Designing a minibinder against a Barwin domain protein

The target is a Barwin domain-containing protein from the Agaricomycetes fungi, and the sequence shown may be just one domain of it. Its site combines aromatic side chains, acidic groups and loops with exposed backbone.

Target sequence: MFKFVPSVVAATLALSTVVSAKPIPASLVARDFQGQGTFYYQGGAFGACGQVHQDSDFIIALPESQYNGGSHCGQSVTITDQSTGNTQTATVADLCPGCSGDSIDMSVGLFTSFAAESVGVIPVSWNYN

Starting minibinder, 72 residues: SLLEILDREQEELKPEIKIMKEDIRERRQRRAENGDDDEEEEEEIRISVKDLQELRRRYDYVVFLKRIVEEQ

Computed backbone of the complex, before any changes:
């Protein structure tokens, strides 16, 4: 003679929407800026960031799209020459009114660490450190 | 006002700097494509670069003065 046996059925309502984290395409992960790298002579002159620099200092002049009233002044950047893969670090020190988009202007000392002056323009990617 | 004077000078210098920078870029690109090593043209480019440097010095000074005035 068996009476009712209470069956403990834990109905786990698992509303598991497992959101699978898909890998982000490489084209969307890196937010490096892309443009041309040109050069200029600072010549011991006063830059837009308010400091004096020499042509041998590793500095860049930012395009207007990046200058943002000097908010990046003194900030370190990493620059890659896209034609060679060579990389350098530099400091934001100036404003480049002649730079289109995200193109940068380099001190001649920085530029010549990548290419001879006669090359004139190199393809670069860069970002703030 | 001083800010209006500085704004006007900045706007007058900017297109001149853009034109000179583009001209130098185009000259260098043309010489690279043609394998040109004409020393006279190279010297003309070097002179243009120095002229651009002077315009940039003036522009940078205007930008700096604007920051000082705005920080008062």
């Amino acid at each position: 003679m068996f009476k009712f046996v209470p069956s403990v059925v834990a109905a786990t309502l698992a509303l598991s929407t497992v959101v699978s984290a898909k890998p982000i395409p490489a084209s969307l992960v890196a937010r490096d800026f892309q443009g041309q790298g040109t050069f200029y002579y600072q010549g011991g002159a006063f830059g837009a960031c308010g400091q004096v620099h020499q042509d041998s200092d590793f500095i860049i002049a930012l395009p207007e799209s990046q200058y943002n009233g000097g908010s990046h002044c003194g900030q370190s950047v990493t620059i890659t020459d896209q034609s060679t893969g060579n990389t350098q670090t530099a400091t934001v020190a100036d404003l480049c009114p002649g730079c289109s988009g995200d193109s940068i202007d380099m001190s001649v000392g920085l530029f010549t660490s990548f290419a001879a002056e006669s090359v004139g323009v190199i393809p670069v990617s860069w970002n703030y450190n | 006002s001083l800010l209006e004077i500085l704004d006007r000078e900045q706007e007058e210098l900017k297109p001149e700097i853009k034109i000179m920078k583009e001209d130098i870029r185009e000259r260098r690109q043309r010489r690279a494509e043609n394998g040109d090593d004409d020393e006279e043209e190279e010297e003309e480019i070097r002179i243009s670069v120095k002229d651009l440097q002077e315009l940039r010095r003036r522009y940078d000074y205007v930008v700096f003065l604007k920051r000082i005035v705005e920080e008062q």

Two binder helices face the site, which includes target Phe39, Tyr40 and Tyr41, the loop around Pro97, and the acids Glu64, Asp94 and Asp105. All structures and binding outcomes here are computed, and none has been measured. Each round starts from the best design so far, and its substitutions carry forward only if predicted binding improves.

1. Binder Gln53, on helix 2, rests against target Tyr41 and hydrogen-bonds to its backbone. Would Q53N compromise the binder's hold? Unlikely; the predicted hold stays about the same, so Gln53 remains. Asparagine only grazes Tyr41, which suggests that the lost hydrogen bond contributes little in this design.

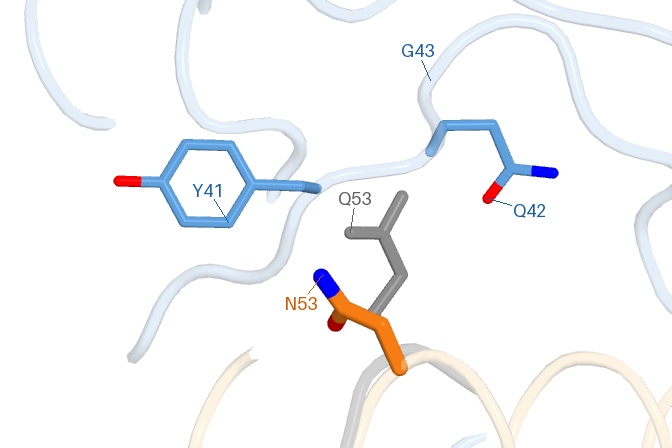
Q53N beside target Tyr41 and Gln42, with the old side chain gray, the new one orange and target residues blue. Throughout, dashed lines are the polar contacts of just the one model drawn; the description keeps to bonds found in a majority of the models.

2. Binder Lys18, on helix 1, touches target Pro97. On helix 2, Tyr59 meets target Leu95 and Pro97, and Phe64 meets target Phe46 and Gly50. Do K18F, Y59T and F64M together give a stronger binder, a weaker binder or no change? Essentially no change is predicted, and none is kept. Phe18 moves to target Gly98, Thr59 retains only Pro97, and Met64 keeps both partners, while binder Val63 loses Leu95. These positions may be tolerant, or the effects may cancel.

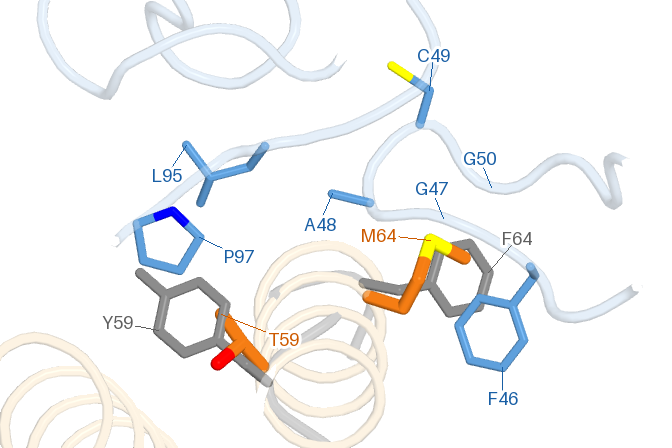
F64M and Y59T near target Phe46, Gly50, Leu95 and Pro97.

3. Binder Arg25, on helix 1, lies against target Val121. What is the binding outcome of R25M? A predicted improvement, and Met25 is carried forward. Methionine keeps Val121 and adds target Thr38. Its flexible, nonpolar chain probably suits their methyl groups better than a charged arginine does.

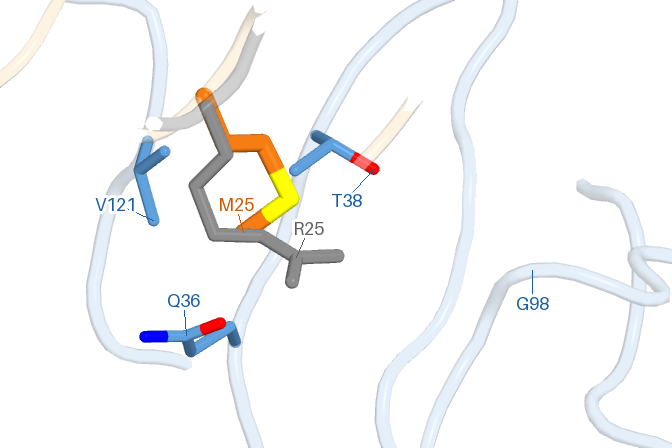
R25M beside target Thr38 and Val121.

4. On binder helix 1, Lys14 forms a salt bridge with target Glu64, and Arg28 contacts target Phe39 and Gly120. On helix 2, Arg67 hydrogen-bonds to the backbone of target Ala48 and Cys49. Do K14R, R28A and R67I strengthen binding? No, predicted binding gets weaker, and the set is dropped. Arg14 preserves the salt bridge, but Ala28 and Ile67 only brush the target. The lost packing and hydrogen bonds are plausible causes, though their shares cannot be separated.

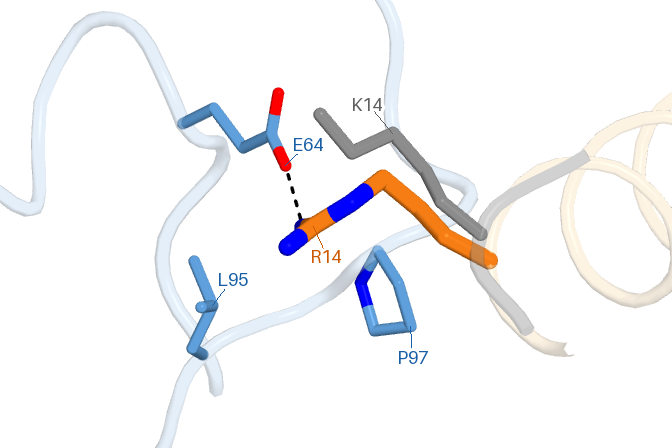
K14R near target Glu64, Leu95 and Pro97.

5. Binder Lys21, on helix 1, pairs with target Asp105, hydrogen-bonds to Thr38 and touches Cys96 and Gly98. Can K21D be made without losing binding? No, predicted binding drops sharply, so Lys21 stays. The variant cannot be placed reliably on the target, leaving its contacts unknown. A likely cause is that aspartate replaces attraction to Asp105 with repulsion.

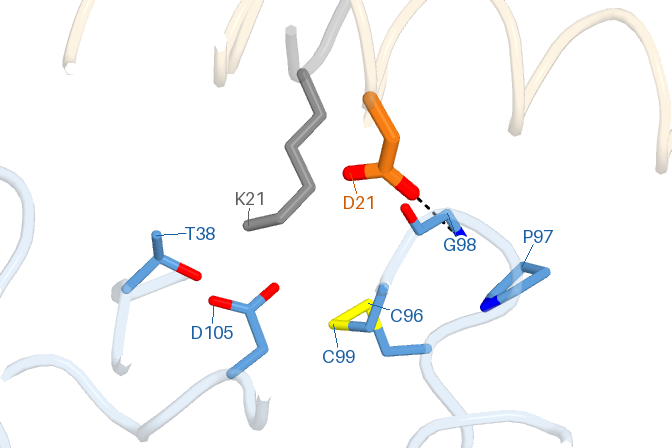
K21D with target Thr38, Cys96, Gly98 and Asp105.

6. Binder Val63, on helix 2, touches target Ala48. Would V63Y loosen the binder's hold? Yes, it is predicted to, and valine stays. Tyrosine reaches target Tyr67 and Leu95 as well as Ala48, so the contacts alone do not explain the loss. Its large, rigid ring may be awkward to accommodate here.

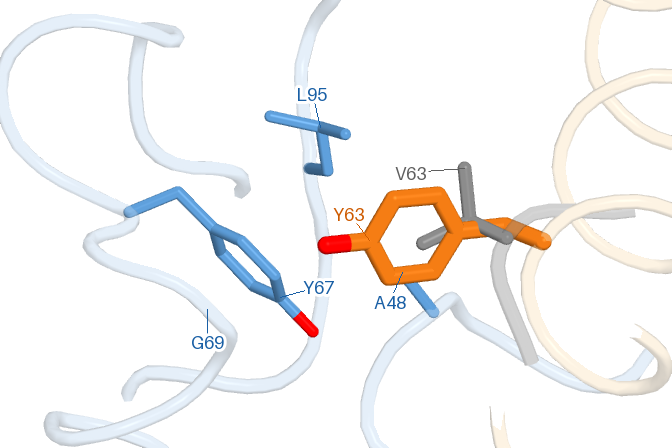
V63Y among target Ala48, Tyr67 and Leu95.

7. Binder Val49, on helix 2, sits against target Tyr41. Which bin does V49S belong in: stronger, weaker or unchanged? Stronger, by prediction, and Ser49 joins Met25 in the best design so far. Serine makes only glancing contact with Tyr41, and no new interaction accounts for the gain. A small polar side chain may simply leave the ring more room.

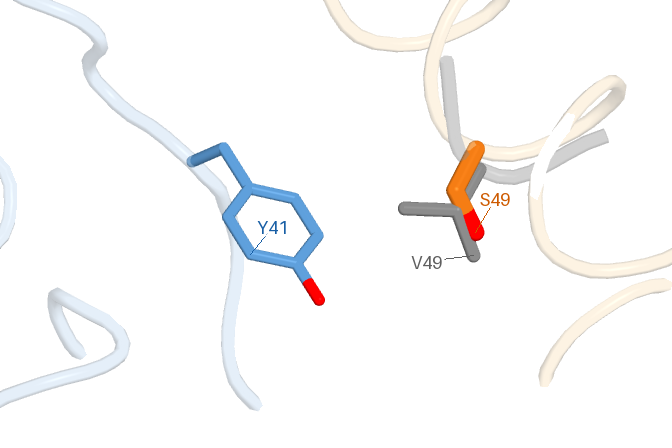
V49S beside target Tyr41.

8. Binder Lys14 lies along target Glu64 and pairs with its charge. What does K14L do to binding? A reduction is predicted, and lysine is retained. Leucine settles on target Pro97 and cannot form the salt bridge, while binder Lys18, Asp60 and Val63 also lose contacts. Nonpolar packing seems a poor replacement for the charge pair.

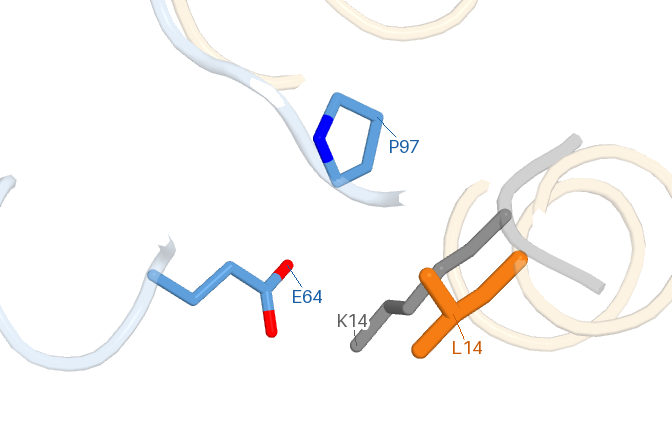
K14L near target Glu64 and Pro97.

9. Binder Gln29, on helix 1, touches target Val121. On helix 2, Tyr61 grazes target Phe46, and Arg67 bonds to the backbone of target Ala48 and Cys49. Do Q29G, Y61R and R67Y strengthen binding? No, modelled binding weakens, and all three are discarded. Gly29 and Arg61 have no lasting target contact, and Tyr67 just skims target Gly69. Losing the backbone bonds could matter in this pose, as could glycine's tendency to destabilize helices, but neither cause is isolated.

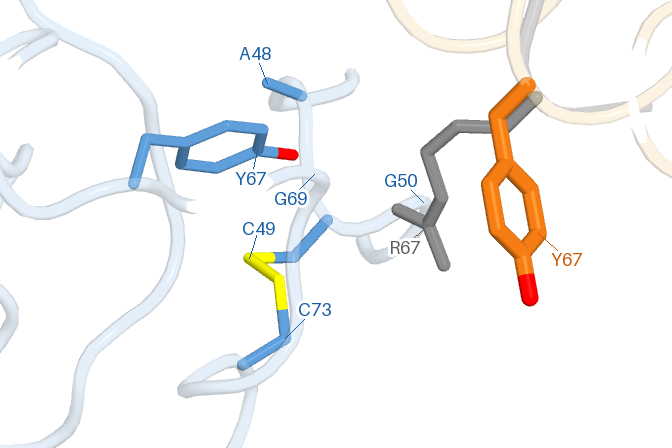
R67Y near target Ala48, Cys49 and Gly69.

10. Binder Arg28 rests on target Phe39 and Gly120. Can R28I be made without giving up binding? No, predicted binding falls steeply, and the substitution is set aside. Isoleucine hardly reaches Phe39 or the target stretch from Glu117 to Gly120, and binder Gln29 loses target Val121. In this pose, the shorter, branched side chain seems unable to replace arginine's packing.

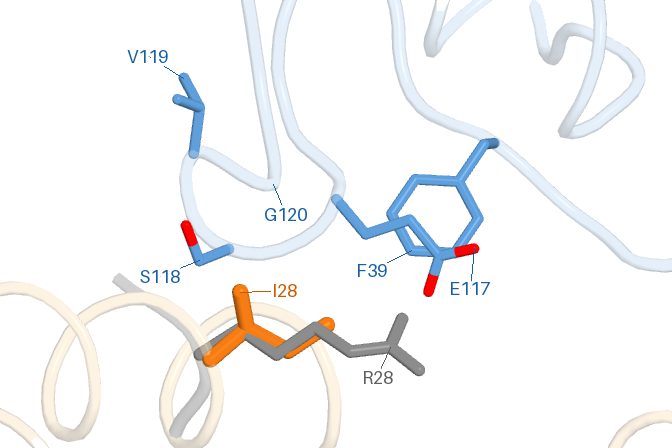
R28I near target Phe39 and Glu117 to Gly120, with the old binder laid onto the new pose.

11. Binder Lys18 now touches target Gly98. Would K18R compromise the hold? Unlikely; the computed hold is about the same, and Lys18 stays. Arginine keeps Gly98 and adds a salt bridge to target Glu64 and a hydrogen bond to the backbone of target Pro97. These may only repay the cost of displacing water and fixing a flexible side chain.

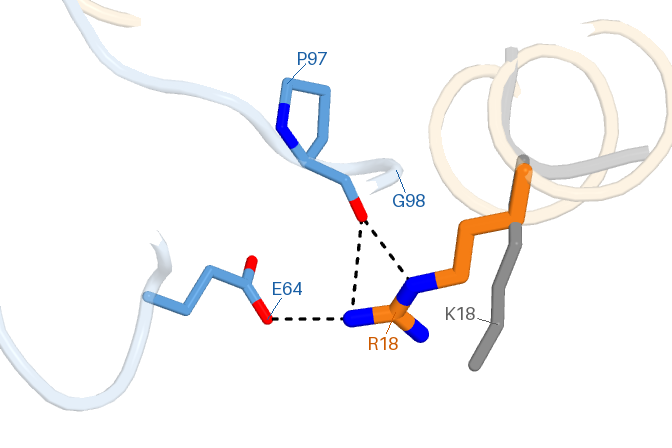
K18R beside target Glu64, Pro97 and Gly98.

12. Binder Asp60, on helix 2, contacts target Gly47 and Ala48, close to the like charge of target Asp94. Does D60Y make the binder stronger, weaker or no different? Weaker in the prediction, so Asp60 remains. Tyrosine adds packing on target Asp94 and Leu95 and bonds to the Leu95 backbone. Binder Arg56 loses its own bond to that backbone, and Val63 loses target Tyr67. Disturbing these neighbors may outweigh the relief of charge repulsion.

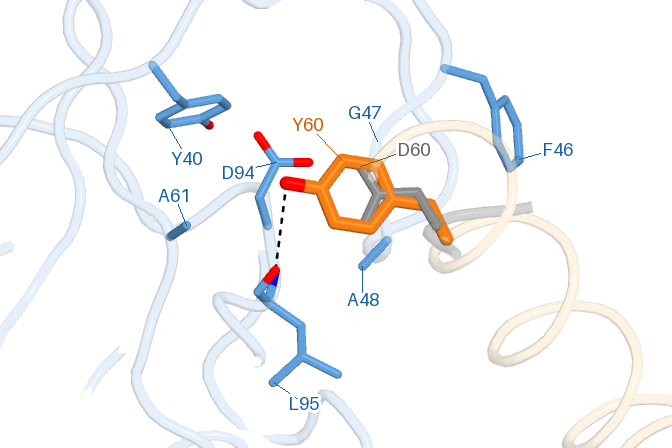
D60Y among target Gly47, Ala48, Asp94 and Leu95.

13. Binder Arg28 contacts target Phe39 and Gly120, Gln29 contacts target Val121, and Val63 contacts target Ala48, Tyr67 and Leu95. What is the outcome of combining R28I, Q29K and V63L? An improvement in predicted binding, and all three carry forward. The pose shifts: Ile28 lies against target Phe39 and Tyr41, Leu63 meets target Glu64, and Lys29 has no steady partner. Binder Gln10 gains a hydrogen bond to Glu64, Met25 reaches Phe39, and Lys21 leaves target Thr38, Cys96 and Gly98 to bond with the Phe39 backbone. R28I alone is strongly unfavorable, so its fit apparently depends on the accompanying substitutions and the new pose.

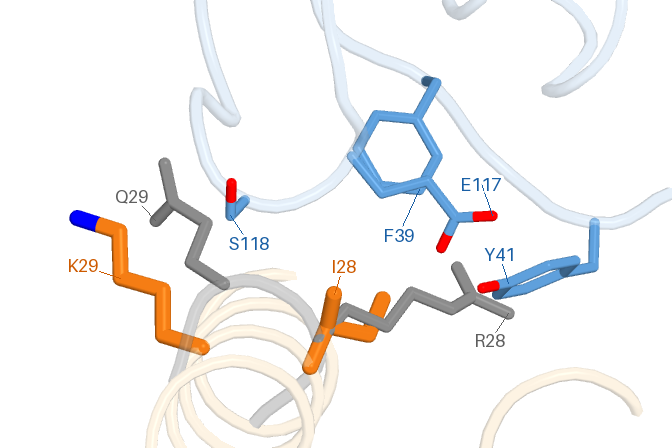
R28I and Q29K near target Phe39, Tyr41 and Glu117, with the old binder laid onto the new pose.

14. Binder Arg56, on helix 2, lies against target Tyr40, Cys96 and Pro97, bonds to the Leu95 backbone and forms a salt bridge with Asp105. Does R56W strengthen binding? No, predicted binding gets far weaker, and Arg56 stays. Tryptophan packs widely and keeps the backbone bond but cannot pair with Asp105. Binder Gln10 also loses target Glu64, and binder Arg31 loses target Tyr41 and Glu117. Covering an acid with a bulky, neutral ring is probably costly.

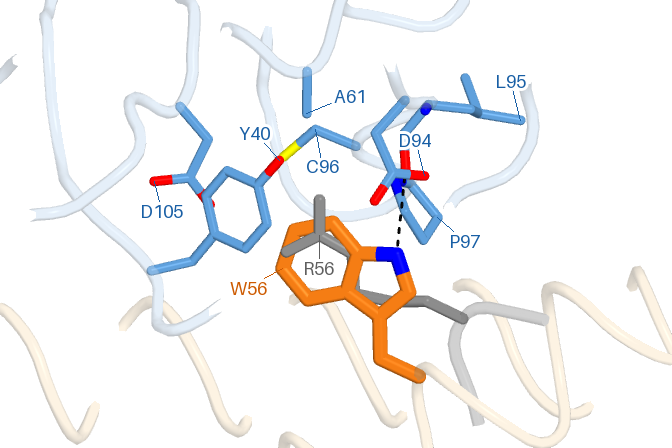
R56W among target Tyr40, Leu95, Pro97 and Asp105.

15. Binder Lys21 engages target Asp105 and the Phe39 backbone. On helix 2, Arg57 engages target Asp94 and the Phe46 backbone, while Tyr59 bonds to target Glu64 and touches Pro97. Can K21M, R57L and Y59H go in without losing binding? No, a large drop is predicted, and none is kept. The pose shifts, with Met21 on target Cys96 and Gly98, His59 on target Leu95 and Pro97, and Leu57 scarcely in contact. Losing the salt bridges is a likely cause, although no single substitution can be blamed.

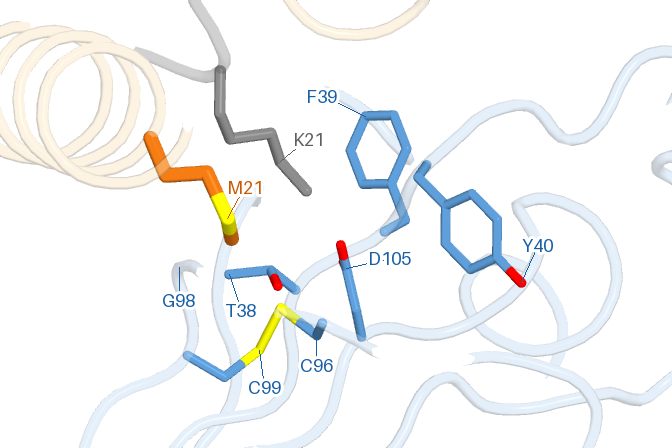
K21M near target Phe39, Cys96, Gly98 and Asp105.

16. Binder Arg67 now only brushes target Asn68 and Gly69. Would R67D weaken the hold? Unlikely; the modelled hold stays about level, and Arg67 is retained. Aspartate finds no stable partner, and contacts elsewhere show both gains and losses. The charge reversal is probably tolerated because Arg67 no longer makes its earlier backbone bonds.

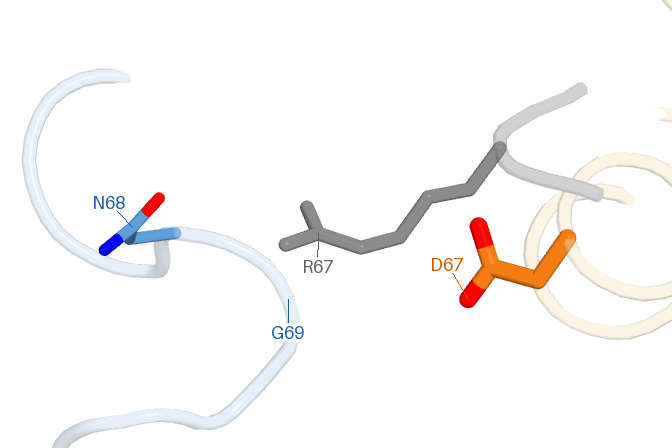
R67D near target Asn68 and Gly69.

17. Binder Gln53 now rests on target Tyr40 and Ala45. Where does Q53E fall: stronger, weaker or unchanged? Far weaker, by prediction, and it is dropped. Glutamate lies against target Tyr41, while binder Gln10, Lys21 and Arg31 lose their hydrogen bonds to target Glu64, Phe39 and Tyr41, respectively. Glutamate is nearly the same size as glutamine, so the likely problem is its negative charge at an acidic site, or its lack of a hydrogen-bond donor.

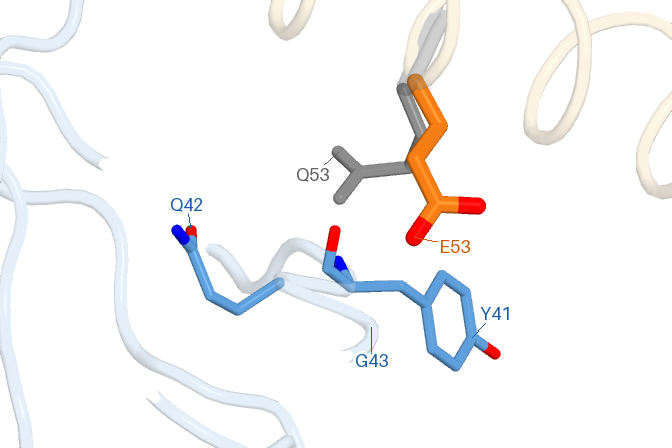
Q53E beside target Tyr41 and Gln42, with the old binder laid onto the new pose.

18. Binder Arg57 pairs with target Asp94, bonds to the Phe46 backbone and lies across Gly47 and Ala48. What is the binding outcome of R57A? A large predicted reduction, so Arg57 stays. Alanine keeps none of these contacts, and binder Arg56 loses target Pro97. This lone substitution suggests that position 57 depends on arginine's reach, charge and hydrogen bonding.

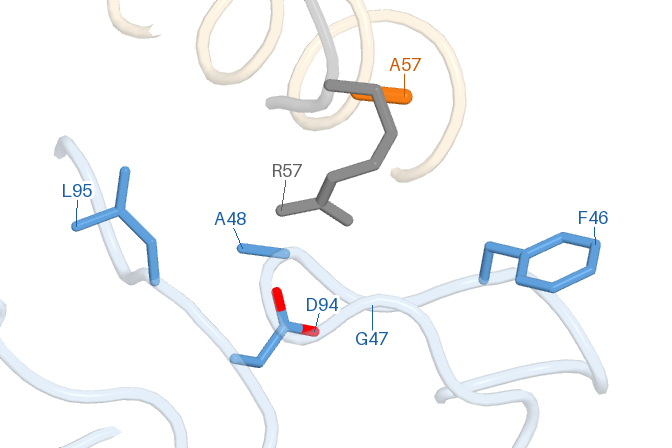
R57A near target Phe46, Gly47, Ala48 and Asp94.

19. Binder Gln53 still contacts target Tyr40 and Ala45. Does Q53N strengthen binding in the best design so far? Yes, predicted binding strengthens, and Asn53 is kept. It hydrogen-bonds to the backbone of target Tyr41. The same substitution is neutral in round 1, so the intervening changes have probably brought that backbone within reach of the shorter amide.

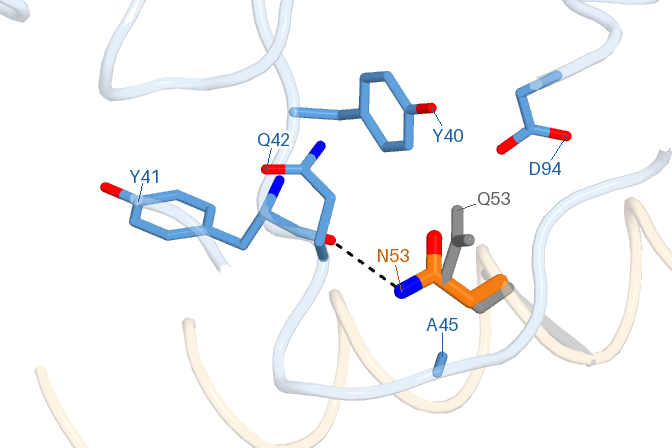
Q53N among target Tyr40, Tyr41 and Ala45.

The best design overall carries R25M, R28I, Q29K, V49S, Q53N and V63L. It is predicted to bind far better than the starting design, and its interface is modelled with confidence.

Final sequence: SLLEILDREQEELKPEIKIMKEDIMERIKRRAENGDDDEEEEEEIRISSKDLNELRRRYDYVLFLKRIVEEQ

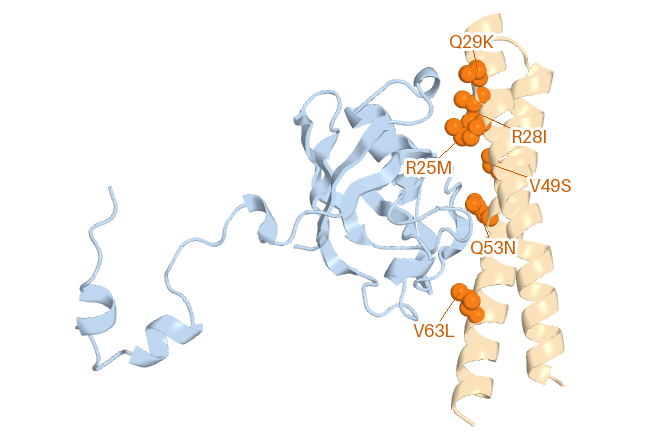
The whole final complex, with the target pale blue, the binder pale orange and side chains that differ from the start as orange spheres.

The predictions favor a binder that meets this target's acids with long, positive side chains. Binder Lys21 and Arg56 pair with target Asp105, binder Arg57 with target Asp94, and binder Lys14 with target Glu64. Binder Arg31 also pairs with target Glu117, though no round tests it.

Around these charges, the predictions favor nonpolar methionine at binder position 25, small serine at 49 and, in the final pose, a short neutral amide at 53 for the target Tyr41 backbone. Binder Ile28 suits target Phe39 and Tyr41, but is favored only in the set with Lys29 and Leu63. Binder position 18 appears tolerant, as does 67 once the pose has shifted.

The predictions disfavor acids at binder positions 21 and 53, removal of the positive charge at 14, 56 or 57, and large aromatic rings at 56, 60 and 63, even when those rings add contacts.